The target is a DUF3037 domain-containing protein.

Target sequence: MPAGEPFAYAVLRVIPDLERGECVNAGVVLFCRRARFLEARTAVDEARLHALAPTADGVAIAAYLRTLELIAAGDPAGGPVAAQEPSERFHWLVAPASTIVQPSTVHTGLTQDAPATLTRLMTRLVG

Starting minibinder sequence: SEYEELLEKLKEAIDNNKNPEEALKEFKELFKDYKKKHSSSSGLKQLFIAAIVYRAKLMEKFGASDDELEAFEKAMNEVLKSR

Modelled complex:
């Protein structure tokens, strides 16, 4: 019987006004060490964002989310963090910081198909 | 917050300057000032992300050339390197 592989994930949340703290879910980052899988996938619901923060800086949010995707992929365009090992990149991606996009706490589970798990999480938590 | 104030000042640096060289000069000062107050790992993550935002805005307004982006990267490396 095939066993699932341990994975960890966090939700990526846009927080347009850090003092208010209200957020919109805009992505998921998922790490499965044994599958050598690390991906951050993002999608911004513009209507939800606009309703929450009509003056939100869409350019800043998009640049930040794109960079998180690049870092997870290990793409040099994501800067020096992207050059680190996958576990170190995941640690950076989920480390708390007071920024306009913040990770949730880390959740864990078992997966037999990390990409499919990420797709389901995106649908359930972001979509 | 002080981070949100940094982002606003960076936007003003882009909006108020006619050319990317002047905007980059203000960027360097704002980042150095912020780094002095916020040298923790969280502060450095904030600074890195603010640099990404600034680069995106530089490209949006000025159509930043390879030379301008290279100058930005050198300036960012100088700011992050001095600890």

All structures and binding effects described here were computed, and none was measured.

The first mutant was F48Y+V53T+E60D, all in the binder's third helix. F48 had packed against the target's P80 and W92, V53 had rested on its A60, and E60 had grazed its V59. This design ranked far better and became the working design. In a shifted pose, Y48 kept the ring contacts and hydrogen-bonded to the target backbone at G78 and V81, while T53 made only light contact and D60 nothing steady. The new hydroxyl plausibly anchored the ring, though the three mutations were not separated.

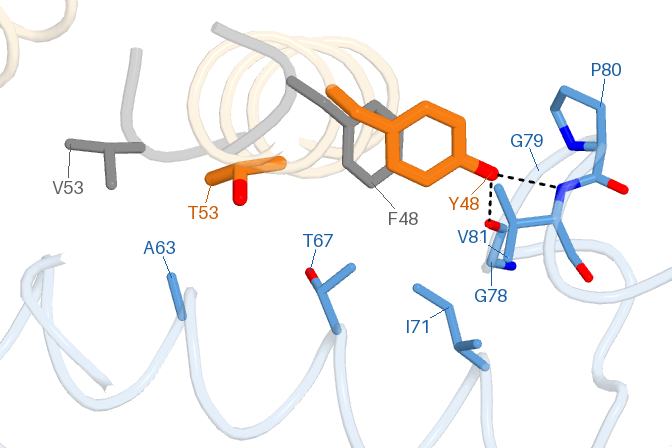
F48Y and V53T near the target's A63, T67, G78, P80 and V81, with old side chains gray, new ones orange and target residues blue. Throughout, dashed lines are the polar contacts of just the one model drawn; a bond that most other predictions lack is treated as absent in the text.

Next came S42A+K45F+I52Y+N77F. S42 and K45 had hydrogen-bonded to the target backbone at S98 and W92, respectively; I52 had lain against the target's T67 and G78, and N77 had brushed its P80. The combination was expected to hurt greatly, and no reliable pose emerged. Lost hydrogen bonds or crowding by three new rings could have been responsible.

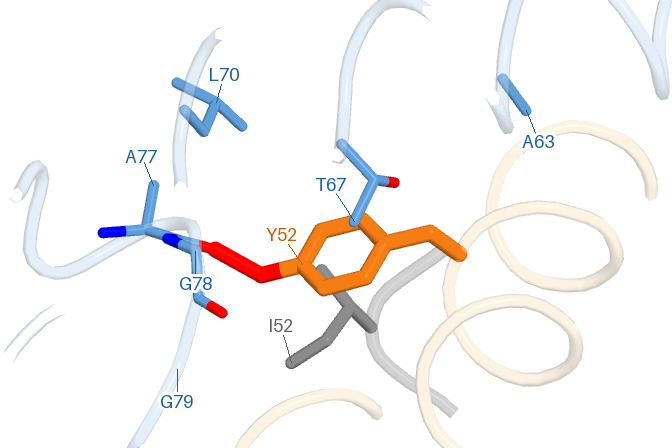
I52Y beside the target's A63, T67 and G78.

Y3K+K45V+R55L replaced a first-helix tyrosine lying on the target's Y64 and I100, the lysine bonded to its W92, and an arginine bonded to its backbone at P76 and A77. It ranked far worse, without a dependable placement. Valine and leucine side chains cannot donate hydrogen bonds, so two backbone attachments were probably lost.

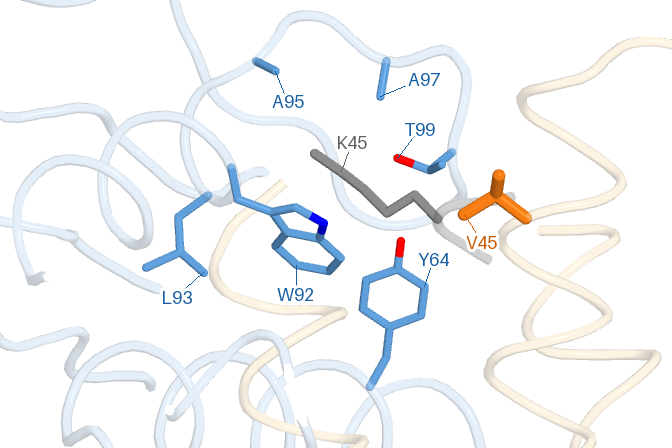
K45V, overlaid on the earlier design's pose, near the target's W92, A95 and A97.

In Q46F+Y48F+R55I, the outgoing Q46 had touched the target's Y64 and T99 and bonded to its I100 backbone, while Y48 and R55 had bonded to the backbone between its P76 and V81. A large drop in rank followed, and the pose was uncertain. All three substitutions removed polar groups, suggesting that hydrophobic bulk could not replace them.

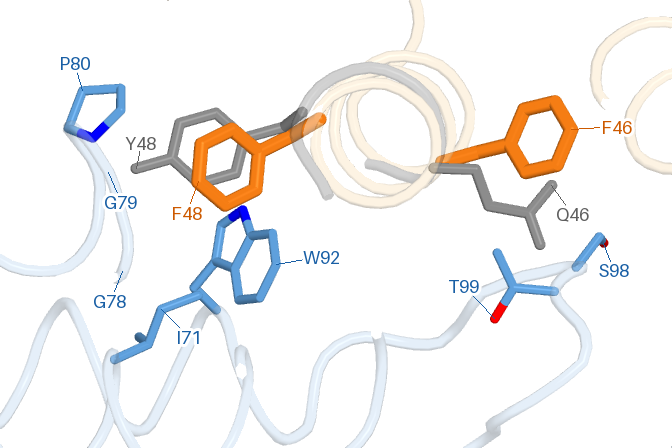
Y48F and Q46F with the target's G78, P80, W92, S98 and T99.

S42L+K45W+R55Y changed the residues bonded to the target backbone at S98, W92 and P76/A77. This was expected to hurt badly. The complex could not be modelled with confidence, perhaps because bulky groups fitted poorly where serine and two flexible chains had been.

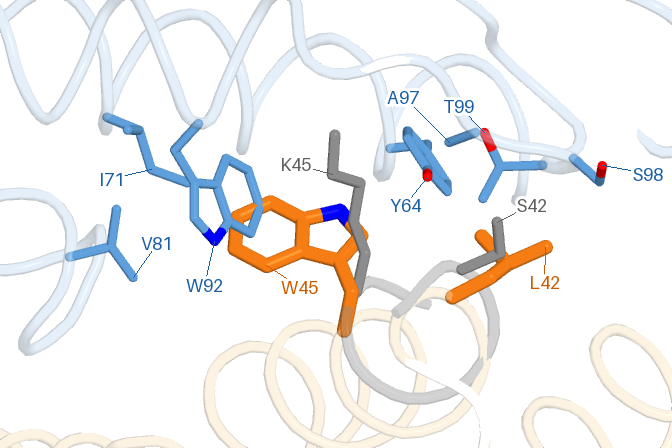
K45W and S42L, superimposed on the earlier design's pose, near the target's W92, A97 and S98.

S1N altered the binder's N-terminal residue, which had no lasting target contact in the working design. The rank was essentially unchanged, and serine stayed. Asparagine found no steady partner either, as might be expected at a loose chain end.

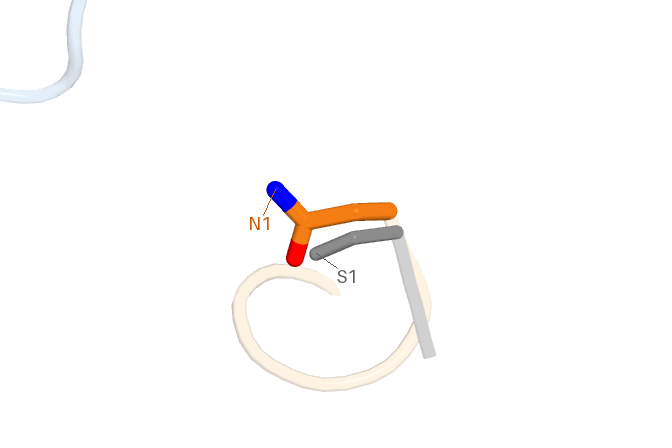
S1N, with no target residue close enough to be drawn.

Y3F+F27Q+Y48F took the hydroxyls from Y3, on the target's Y64 and I100, and Y48, bonded to its G78 and V81; it also replaced F27, a second-helix residue with no steady target contact. The mutant ranked much worse and gave no trustworthy pose. Losing the Y48 hydrogen bonds was one likely cause, but glutamine at 27 might also have loosened the binder's own fold.

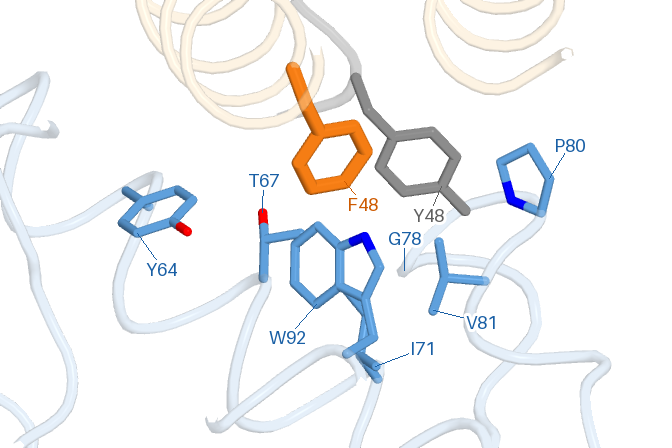
Y48F among the target's G78, P80, V81 and W92.

Y48H+I49T+I52V+R55L combined changes to the backbone-bonding Y48 and R55 with changes to two isoleucines: I49 on the target's Y64, T67 and W92, and I52 on its T67 and G78. It ranked far below the working design, with no convincing placement. Histidine may have been too short to reproduce tyrosine's bonds, and the other three side chains shrank as well.

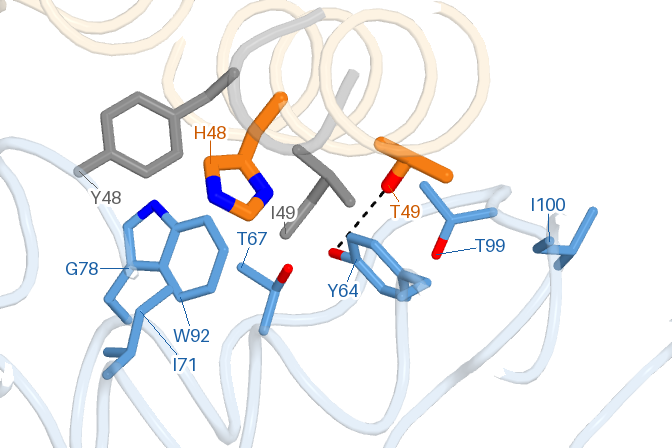
Y48H and I49T near the target's Y64, T67, G78 and W92.

T53M replaced a threonine that only skimmed the target's A63 and T67. It was expected to help, and was carried into the working design. Methionine packed against the target's A63 and Y64. As the sole mutation it could take the credit, probably because its long, flexible, nonpolar chain reached a surface that threonine left uncovered.

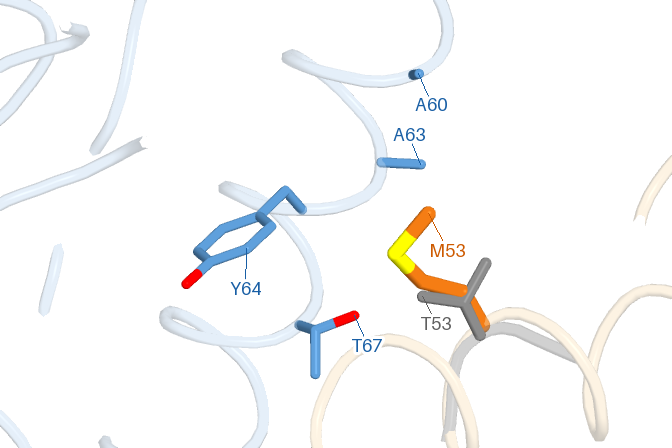
T53M facing the target's A60, A63, Y64 and T67.

E4V+M53E+E70K+K81M exchanged that methionine, a first-helix glutamate grazing the target's P16, and two fourth-helix residues without steady contacts. The result ranked worse. V4 met the target's D57, K70 and M81 remained unengaged, and E53 touched the target's A63 and bonded to its Y64 backbone. Putting a charge on this largely nonpolar patch may have cost more than the bond returned.

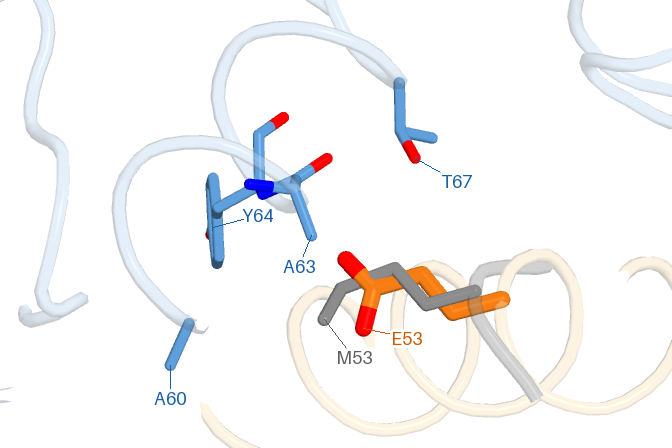
M53E against the target's A60, A63, Y64 and T67.

Y3E+I49L+R55Y changed two residues that packed on the target's Y64, along with the arginine now bonded only to its A77. It was expected to hurt severely, and no pose was reliable. An acid in place of the Y3 ring and the loss of arginine were both plausible causes.

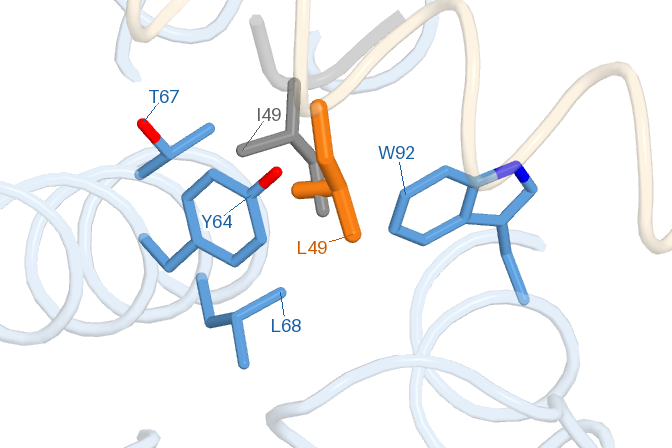
I49L beside the target's Y64, T67 and W92.

D60R reversed the charge of a binder residue with no steady target contact. The mutant ranked worse. Arginine found no partner, while the binder's Q46 lost its contact with the target's Y64 and its bond to I100. The contacts did not explain this distant effect.

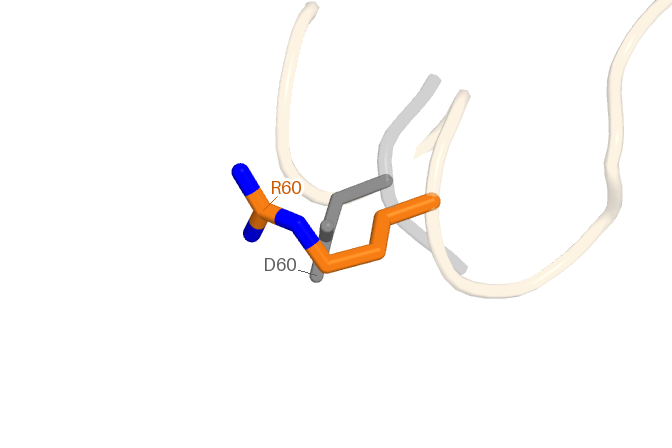
D60R, with no target residue near enough to appear.

In E4L+L7F+S42Y+I52D, the original E4 and L7 had lightly touched the target's P16 and A60, S42 had bonded to its S98, and I52 had packed on its T67 and G78. This ranked far worse, leaving the placement unresolved. A buried aspartate at 52 would be costly, and tyrosine may have been too large at 42.

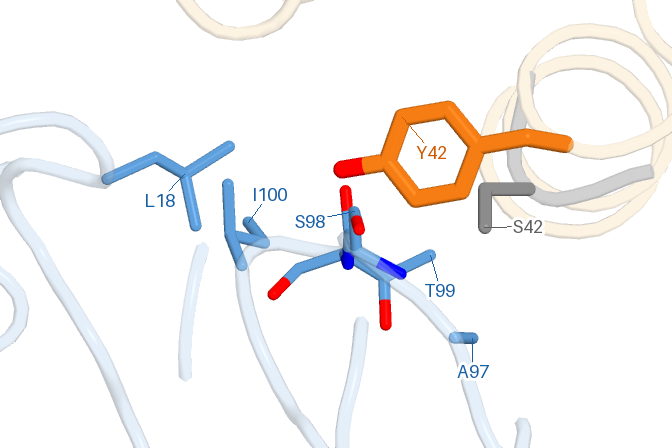
S42Y, laid onto the earlier design's pose, near the target's A97, S98 and T99.

E4L+S42A+R55I removed the glutamate near the target's P16 and the side chains bonded to its S98 and A77. The mutations were expected to hurt greatly. A pose survived, in which A42 packed on the target's A97 and S98 without the hydrogen bond, and neither L4 nor I55 held a contact. The two missing bonds offered a likely explanation, despite new contacts made by the binder's K45 and Y48.

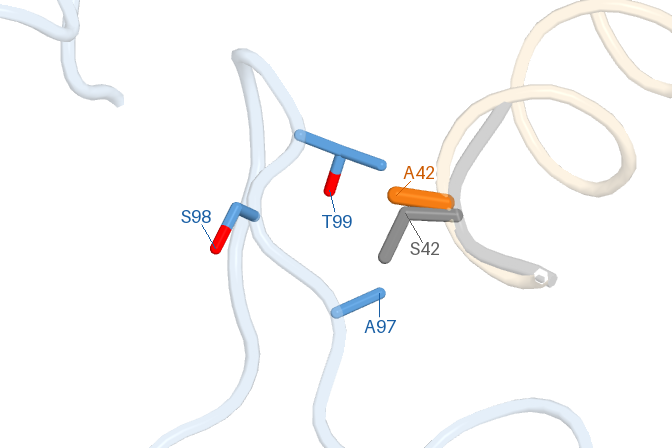
S42A next to the target's A97, S98 and T99.

E4V+I49T+E73K+L80Y changed E4, grazing the target's P16; I49, on its Y64, T67 and W92; and two fourth-helix residues with no steady contacts. It ranked better and became the working design. The pose shifted: Y80 packed on the target's P80, V81 and Q84, V4 and Y3 settled on its L18, and L7 reached its I100. T49 kept only the target's Y64, K73 stayed unengaged, and S42 lost its bond. Broader packing probably outweighed the losses, though E4V and I49T had each also appeared in lower-ranked mutants, and no mutation was isolated.

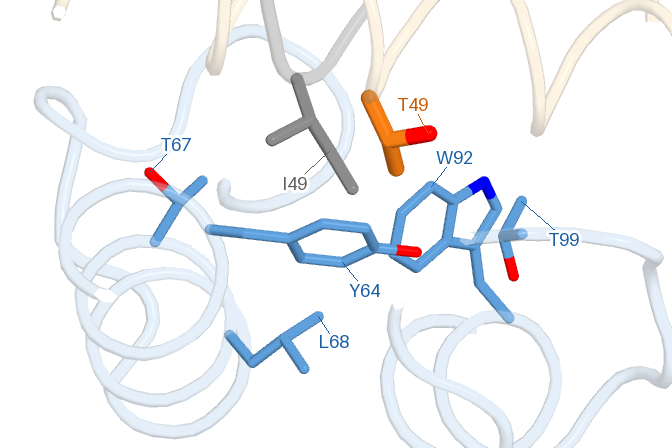
I49T near the target's Y64, T67 and W92.

T49I+M53V+Y80F+K81F replaced T49, on the target's Y64; M53, now on its A60, Y64 and I100; Y80, on its P80, V81 and Q84; and the unengaged K81. This was expected to hurt. As the pose moved again, I49 regained the target's T67 and W92 and F81 reached its P80, but V53 touched only its A63 and F80 held nothing steadily. The binder's first helix also left the target's L18. Reduced coverage at these sites likely outweighed the gains.

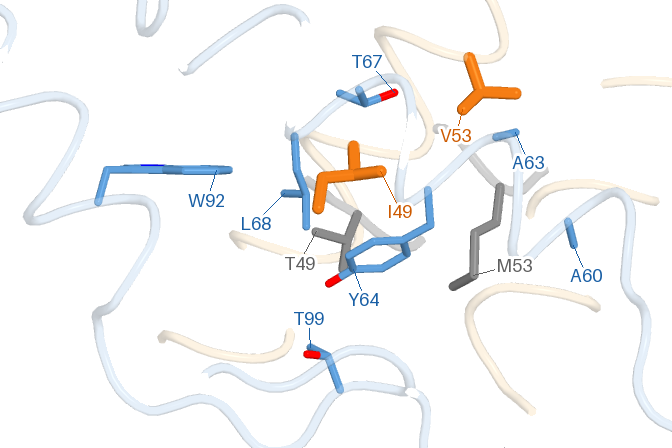
T49I and M53V with the target's A60, A63, Y64, T67 and W92.

The best design overall therefore carried E4V+F48Y+I49T+V53M+E60D+E73K+L80Y. It ranked far better than the start, with a confidently predicted interface.

Final sequence: SEYVELLEKLKEAIDNNKNPEEALKEFKELFKDYKKKHSSSSGLKQLYTAAIMYRAKLMDKFGASDDELEAFKKAMNEVYKSR

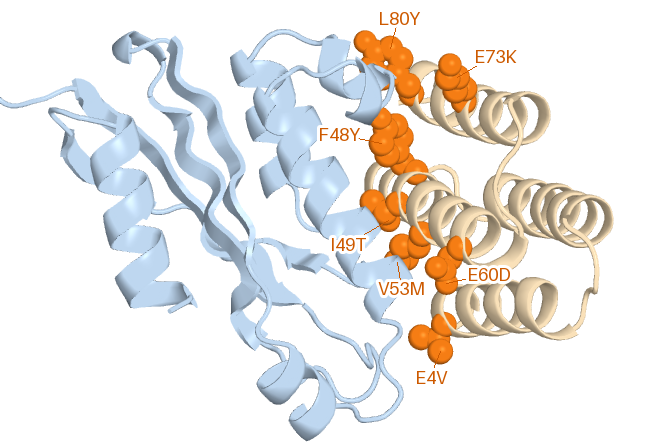
The whole final complex, with the target pale blue, the binder pale orange and side chains differing from the start as orange spheres.

The predictions favored a binder whose third helix combined packing with hydrogen bonds to the target backbone. They favored tyrosine at 48, against the target's P80, V81 and W92, and K45 and Q46 for bonding along its W92 to S98 stretch. Position 53 suited a long nonpolar chain over the target's A60, Y64 and I100, supported by T49 on its Y64 and I52 on its A63 and T67, while K57 formed a salt bridge with its D57. At the edges, the preferred design placed Y3, V4 and L7 on the target's L18 and I100, and Y80 by its P80.

The predictions disfavored arginine at 60 and, on evidence from combined mutations only, acids at 3, 52 or 53, bulk at 42, and hydrophobic replacements for K45 or Q46. Every mutant that replaced Y48 or R55 ranked far worse, so both seemed worth keeping, although R55 was not among the final contacts.